An exposed protein face with aromatic rings among charged side chains poses a double problem: a binder has to cover the rings while giving partners to the polar groups it takes out of water. The target here, a cold shock domain-containing protein from Alphaproteobacteria, offered such a face to a nanobody. All structures and outcomes below were predicted by computer, and none was checked by experiment.

Target sequence: MTTGTVKYVGPDGGWGFISRDDKQPKMFVHISEEQAAGFDEIVKGQRWAFTLKTTEDGRTSATDLKWIG

Starting nanobody: QVQLQESGGGLVQAGGSLRLSCAASGNTDSIFWTGWYRQAPGKERELVASILSIGSTRYADSVKGRFTISRDNAKNTVYLQMNSLKPEDTAVYYCAALIIDPDGDDVDDSDVTIYWGQGTQVTVSS

Predicted starting complex, target first:
Amino acid sequence: MTTGTVKYVGPDGGWGFISRDDKQPKMFVHISEEQAAGFDEIVKGQRWAFTLKTTEDGRTSATDLKWIG
Amino acid sequence: QVQLQESGGGLVQAGGSLRLSCAASGNTDSIFWTGWYRQAPGKERELVASILSIGSTRYADSVKGRFTISRDNAKNTVYLQMNSLKPEDTAVYYCAALIIDPDGDDVDDSDVTIYWGQGTQVTVSS
């Protein structure tokens, strides 16, 4: 379980990056993950707990979001 | 550096179709996100369609079901297929590419570089 803060939201509102509390490289999040957690949009400052998944291109992204503030 | 060249604009009757192309050159492997924007006279530039390097797409509500964005990686080209065109779609269409290192430690506005094409005119007559 990893925690972090949304620090960037893409121009289309459909993705963003989470700055991780553990100081590891930032983590990509797709809006579908926020929608699964009950949120309509990605907003800078959102705090999430999450796990990592590997996407088809071999990169990791955030999943299983749990709101923590 | 990335350079973008739009093509495929023109004059078309309402109900018609056009396909816009955005050919990228330079450091194209670094493009994380490509978007099509449009700007009608007297209006703000608006994003109408976008595609991530991983293939995920998004559309403005005003074009859903009519426009399709796609990418040909071999040609470094992003397309906007515009069907069922309306006079309201008349605008200059701009391609934008966003350069971001997805594996970097920090992402704020200073870590993001956006490159723009020159624009291509689309005119839809009634």
């Amino acid at each position: 379980m990893t925690t972090g803060t949304v620090k960037y939201v893409g121009p289309d509102g459909g993705w963003g990056f989470i700055s991780r509390d553990d100081k590891q490289p930032k983590m990509f999040v797709h809006i579908s993950e926020e929608q699964a957690a009950g949120f309509d949009e990605i907003v800078k400052g959102q705090r999430w707990a999450f796990t990592l998944k590997t996407t088809e291109d071999g990169r990791t992204s955030a999943t299983d979001l749990k709101w923590i503030g | 550096q990335v350079q973008l060249q739009e093509s495929g604009g023109g004059l078309v009757q309402a109900g018609g179709s056009l396909r816009l192309s955005c050919a990228a050159s330079g450091n194209t492997d670094s493009i994380f996100w490509t978007g099509w924007y449009r700007q009608a006279p007297g209006k703000e530039r608006e994003l109408v369609a976008s595609i991530l390097s991983i293939g995920s797409t998004r559309y403005a509500d005003s074009v859903k079901g009519r426009f399709t964005i796609s990418r040909d990686n071999a040609k470094n080209t992003v397309y906007l297929q515009m069907n069922s065109l309306k006079p309201e779609d008349t605008a200059v269409y701009y391609c934008a590419a966003l350069i971001i290192d997805p594996d970097g430690d920090d992402v704020d506005d200073s870590d993001v570089t956006i490159y723009w094409g020159q624009g291509t005119q689309v005119t839809v007559s009634s």

Residues are numbered sequentially along each chain, not by an antibody convention. Every replacement was made in the nanobody, and each design was compared with the parent sequence, meaning the best one up to that point.

## Design 1: position 32

Valine was put in place of Phe32, a CDR1 residue that lay against the target's Trp15, Phe17 and Phe28. The binder was predicted to grip more loosely than the parent sequence. Valine only grazed the target's Trp15 and Arg59, and was probably too short to cover the aromatic cluster.

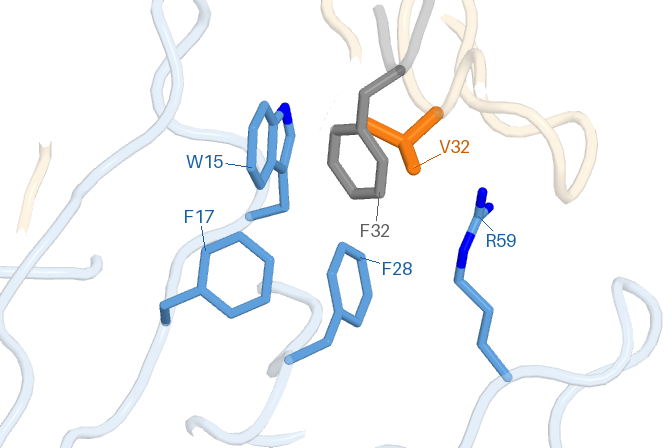
Valine in place of Phe32 near Trp15, Phe17, Phe28 and Arg59, with the old side chain gray, the new one orange and target residues blue. Each close-up shows one of several predicted models, with close polar atoms joined by dashes; the text follows the consensus of the predictions, so the two can differ.

## Design 2: position 104

Serine went in place of Gly104 in CDR3, whose backbone hydrogen-bonded to the target's Lys26, including a bond between the two main chains. In the model, this looked like a wash. Serine lost the main-chain pairing but kept a backbone bond to Lys26, so a small side chain seemed tolerable. The parent stayed.

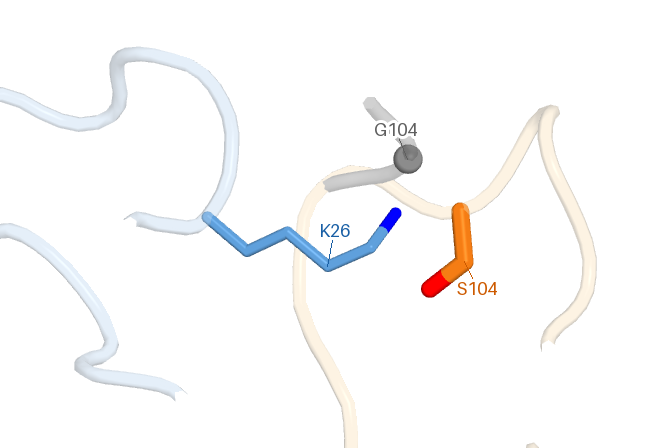
Serine in place of Gly104, beside the target's Lys26.

## Design 3: positions 56 and 107

This design had aspartate in place of Ser56 in CDR2 and isoleucine in place of Val107 in CDR3. The serine had hydrogen-bonded to the target's His30, and the valine had rested on its Tyr8, Phe17 and Lys26. With both installed, the target was predicted to be better engaged, and this became the parent sequence.

Asp56 kept the bond to His30 and also packed against it, while Ile107 met the same partners as valine. The binder's Asp105 gained a backbone bond to the target's Lys26, and its Asp106 settled against the target's Ser19. A carboxylate suits histidine, and an extra carbon may fill a hydrophobic patch better, but neither replacement was tested alone.

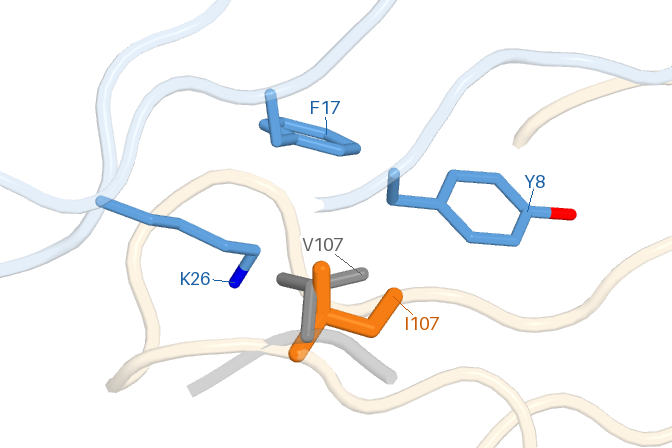
Isoleucine in place of Val107, with the target's Tyr8, Phe17 and Lys26.

## Design 4: position 52

Tyrosine was tried in place of Leu52, which sat in CDR2 against the target's Trp15 and Phe28. Once it was in, the predicted grip was looser than the parent's. Tyrosine kept Trp15 but left Phe28 and hydrogen-bonded to His30, while the binder's Asp56 lost its own bond to that histidine. The longer side chain apparently gave up hydrophobic contact to compete for a partner already taken.

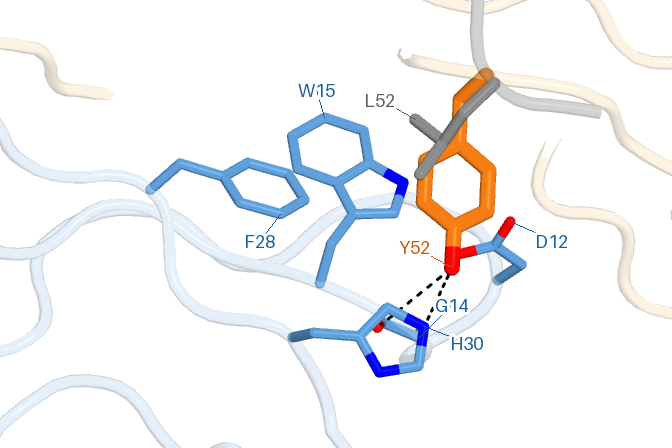
Tyrosine in place of Leu52, near the target's Trp15, Phe28 and His30.

## Design 5: position 104

Leucine went in place of Gly104, the backbone partner of the target's Lys26. The prediction made this a step backward. As with serine, a backbone bond survived without the main-chain pairing, but now the binder's Pro102, Asp105 and Asp106 also lost contacts with the target's Arg59, Lys26 and Ser19, respectively. Leucine's bulk probably disturbed the loop in a way that serine did not.

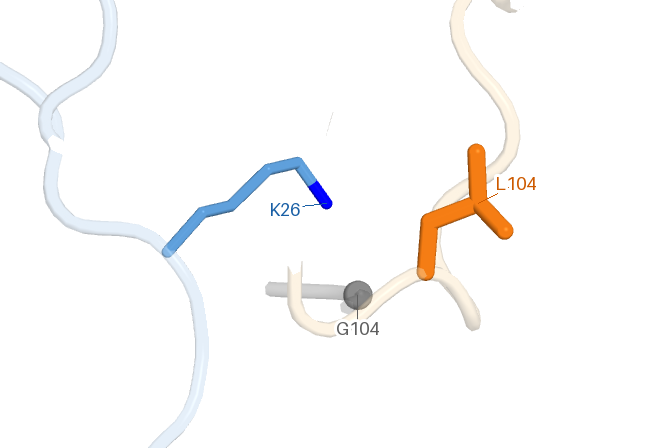
Leucine in place of Gly104, beside the target's Lys26.

## Design 6: position 113

Lysine was put in place of Thr113, a CDR3 residue with no lasting target contact. The modelled binder engaged the target about as well as the parent sequence, which was retained. Lysine found no steady partner either, the likely reason it mattered so little. The binder's Trp33 stopped packing on the target's Asp12, at no evident cost.

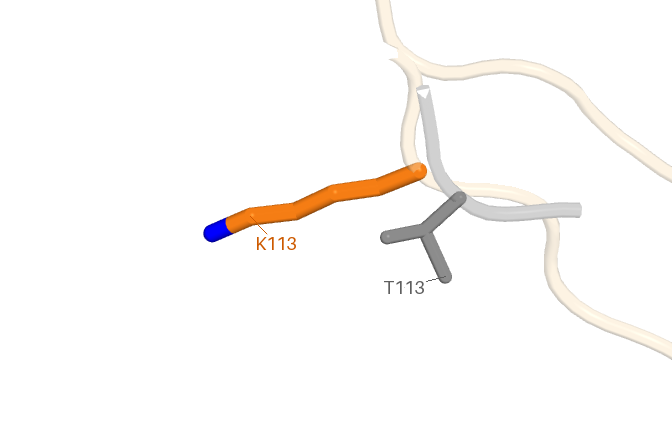
Lysine in place of Thr113, with no target residue close enough to draw.

## Design 7: position 106

This design carried arginine in place of Asp106, a CDR3 residue that touched and hydrogen-bonded to the target's Ser19. The binder was expected to hold on more loosely than the parent. Arginine lost Ser19 and merely brushed the target's Lys26, and the binder's Pro102 and Asp105 lost contacts too. A long, positive side chain was presumably a poor substitute for a short hydrogen-bond acceptor so near a lysine.

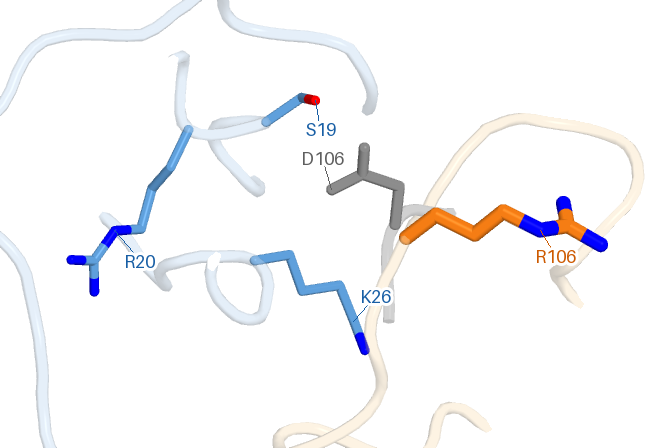
Arginine in place of Asp106, with the target's Ser19, Arg20 and Lys26.

## Design 8: positions 100 and 104

Phenylalanine in place of Ile100 was combined with leucine in place of Gly104. In CDR3, the isoleucine had covered the target's Trp15 and Phe17, and the glycine had paired with its Lys26. The combination looked like a setback in the model. Phe100 kept Phe17 but traded Trp15 for Lys26, and the loop lost the same contacts as in design 5. Leucine had been unfavorable alone, so the phenylalanine's own effect remained unclear.

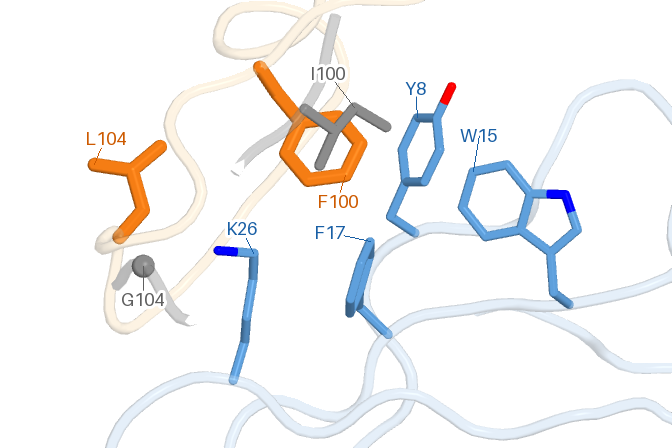
Phenylalanine in place of Ile100 and leucine in place of Gly104, with the target's Tyr8, Trp15, Phe17 and Lys26.

## Design 9: position 108

Tyrosine went in place of Asp108, which made no consistent contact from its spot in CDR3. With tyrosine there, predicted engagement was better than the parent's, and the replacement was carried forward. The ring lay against the target's Lys7. Lysine has a hydrocarbon stem and a positive tip, both suited to an aromatic face, which may explain why a ring did more than an unpaired negative charge.

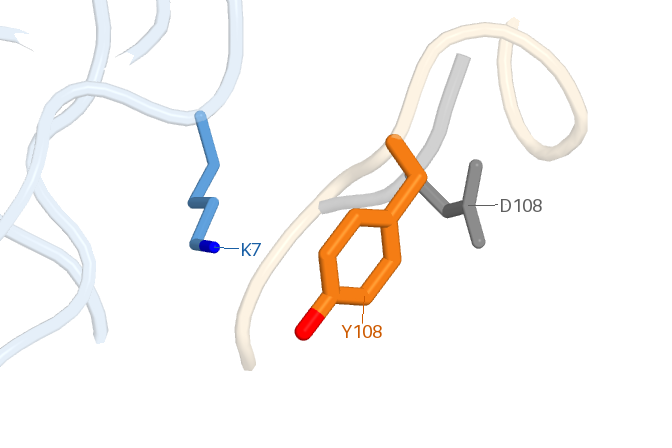
Tyrosine in place of Asp108, beside the target's Lys7.

## Design 10: positions 50 and 98

Here tyrosine stood in place of Ser50 in CDR2, and aspartate in place of Leu98 in CDR3. The serine had nestled against the target's Asp12 and hydrogen-bonded to it, while the leucine had covered the target's Pro11 and Trp15. The predicted grip was far looser than the parent's, and no reliable bound arrangement emerged. Crowding at Asp12 and a charge on a hydrophobic patch were both plausible causes, which this design could not separate.

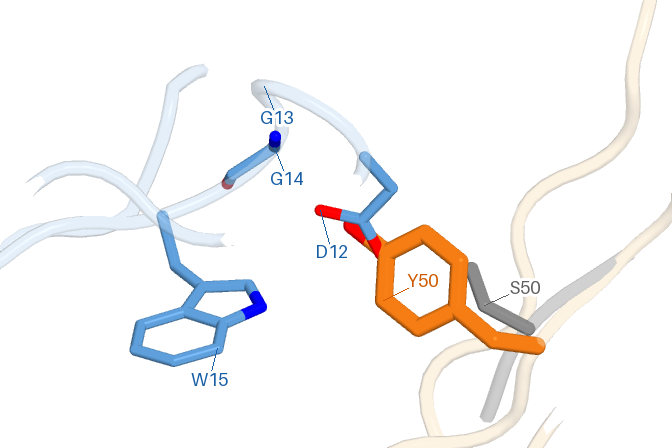
Tyrosine in place of Ser50, laid onto the parent's pose near the target's Asp12, Gly13, Gly14 and Trp15.

## Design 11: position 54

Phenylalanine was put in place of Ile54, a CDR2 residue that only skimmed the target's Asp57. This looked like an improvement in the model and became the parent sequence. The ring reached the target's Phe28 and Arg59, although the binder's Asp56 no longer packed against the target's His30. Phenylalanine can stack with both rings and guanidinium groups, so it probably extended the covered aromatic surface.

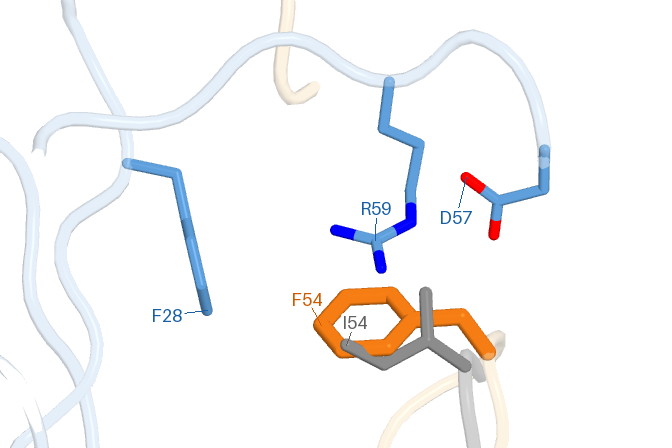
Phenylalanine in place of Ile54, with the target's Phe28, Asp57 and Arg59.

## Design 12: position 50

Histidine was tried in place of Ser50, the hydrogen-bond partner of the target's Asp12. Predicted engagement was far worse than the parent's, and the model could not place the binder with confidence. Histidine can donate a hydrogen bond, so size was the likelier problem. A ring at this position might likewise have been enough to explain design 10.

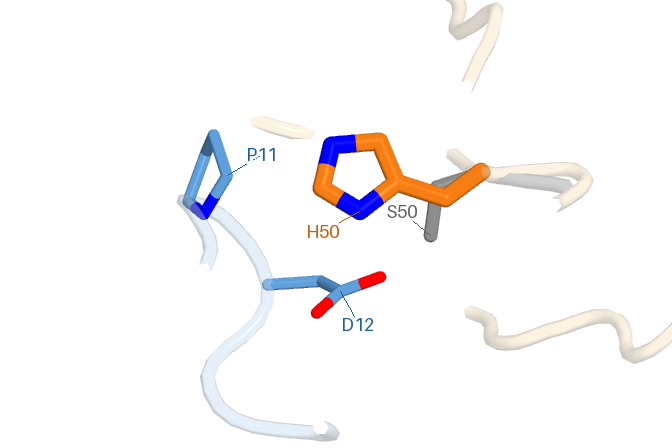
Histidine in place of Ser50, laid onto the parent's pose near the target's Pro11 and Asp12.

## Design 13: position 105

Tyrosine went in place of Asp105, which bonded through its backbone to the target's Lys26. The binder was predicted to grip less tightly than the parent sequence. Tyrosine spread over the target's Lys23, Gln24 and Pro25 and paired main chains with Lys26. However, the binder's Pro102 came off the target's Phe17, where it had come to rest, and Asp106 stopped packing on the target's Ser19. The new contacts seemed to pull CDR3 from its seat.

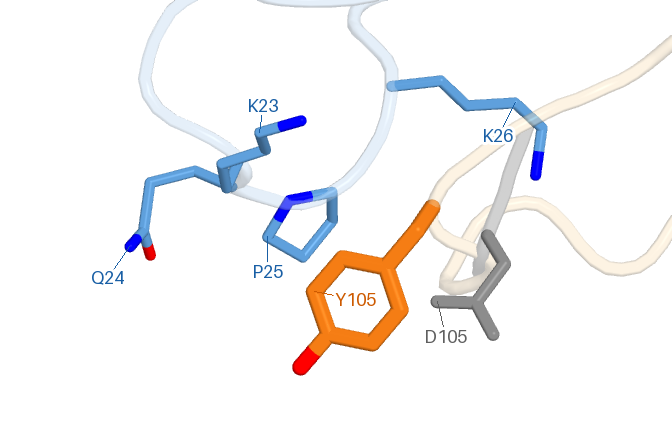
Tyrosine in place of Asp105, with the target's Lys23, Gln24, Pro25 and Lys26.

## Design 14: position 105

Glutamate in place of Asp105 kept the charge of this Lys26-binding residue and added one carbon. It looked like a step backward in the prediction. Glutamate reached the target's Lys23 and paired main chains with Lys26, while the binder's Pro102 and Asp106 lost the same packing as with tyrosine. Charge alone was evidently not enough, and aspartate's particular shape may have helped hold the loop.

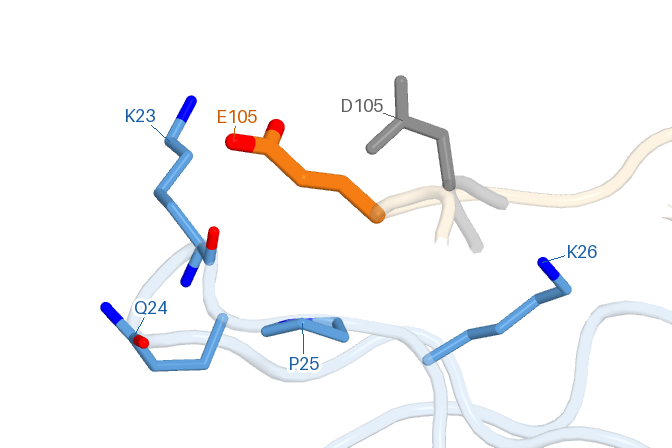
Glutamate in place of Asp105, with the target's Lys23, Gln24, Pro25 and Lys26.

## Design 15: positions 101 and 105

This design had leucine in place of Asp101 and threonine in place of Asp105. Both CDR3 aspartates had made backbone bonds to the target's Lys26. With the pair installed, the target was predicted to be less well engaged. Leu101 scarcely met Lys26, and Thr105 leaned onto the target's Lys23 and Gln24. The binder's Gly104 lost a bond to Lys26, and Pro102 and Asp106 again lost packing. The loop had probably shifted, though neither replacement could be singled out.

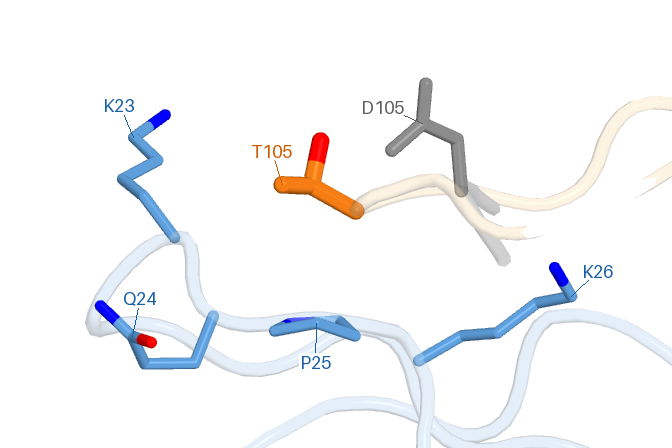
Threonine in place of Asp105, with the target's Lys23, Gln24, Pro25 and Lys26.

## Design 16: position 50

Aspartate was put in place of Ser50, whose hydroxyl faced the target's Asp12. The computed grip was looser than the parent's. Asp50 made no stable contact, and the binder's Trp33 and Asp56 lost their bonds to the target's Asp12 and His30, although its Tyr37 picked up one to Asp12. Neighboring carboxylates probably repelled each other. Together with the rings tried here, this suggested a need for something both small and uncharged.

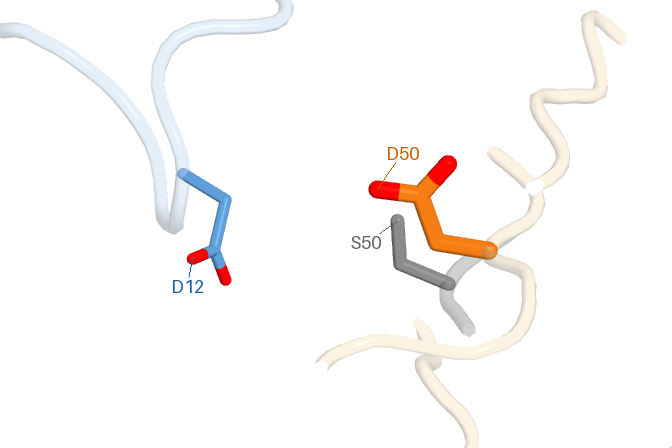
Aspartate in place of Ser50, beside the target's Asp12.

## What the predictions favored

Design 11 was the best overall, with a confidently modelled interface and far better predicted binding than the starting nanobody. It carried phenylalanine in place of Ile54, aspartate in place of Ser56, isoleucine in place of Val107 and tyrosine in place of Asp108.

Final sequence: QVQLQESGGGLVQAGGSLRLSCAASGNTDSIFWTGWYRQAPGKERELVASILSFGDTRYADSVKGRFTISRDNAKNTVYLQMNSLKPEDTAVYYCAALIIDPDGDDIYDSDVTIYWGQGTQVTVSS

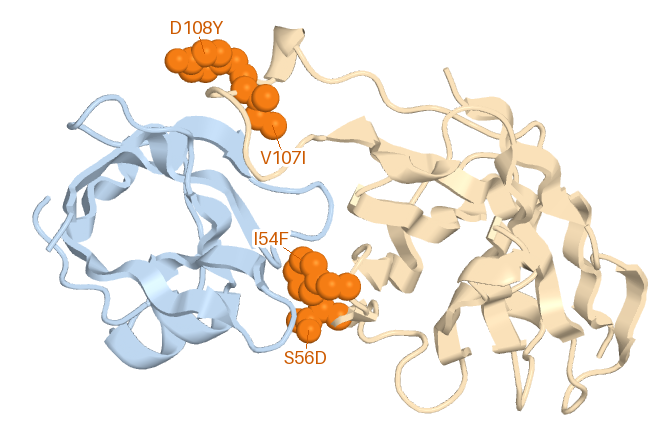
The final complex, with the target pale blue, the binder pale orange and side chains that differ from the start as orange spheres.

The predictions favored hydrophobic cover for the target's Trp15, Phe17 and Phe28, supplied by the binder's Phe32, Leu52, Leu98 and Ile100, with Ile107 extending it to the target's Tyr8. Rings helped at the margins, where binder position 54 met the target's Phe28 and Arg59, and position 108 met its Lys7.

Among polar contacts, the target's Asp12 was best served by the small hydroxyl of the binder's Ser50, supported by Trp33 and Arg58, and the target's His30 paired with the binder's Asp56. CDR3 did best with glycine or serine at 104 and aspartates at 105 and 106, holding its backbone to the target's Lys26 and a side chain to Ser19. The binder's Asp109 also formed a salt bridge with the target's Lys44, though its worth went untested.

The predictions argued against a ring or negative charge at binder position 50, a smaller side chain at 32, tyrosine at 52, bulk at 104, arginine at 106, and new contacts from 105 that came at the expense of the rest of the loop.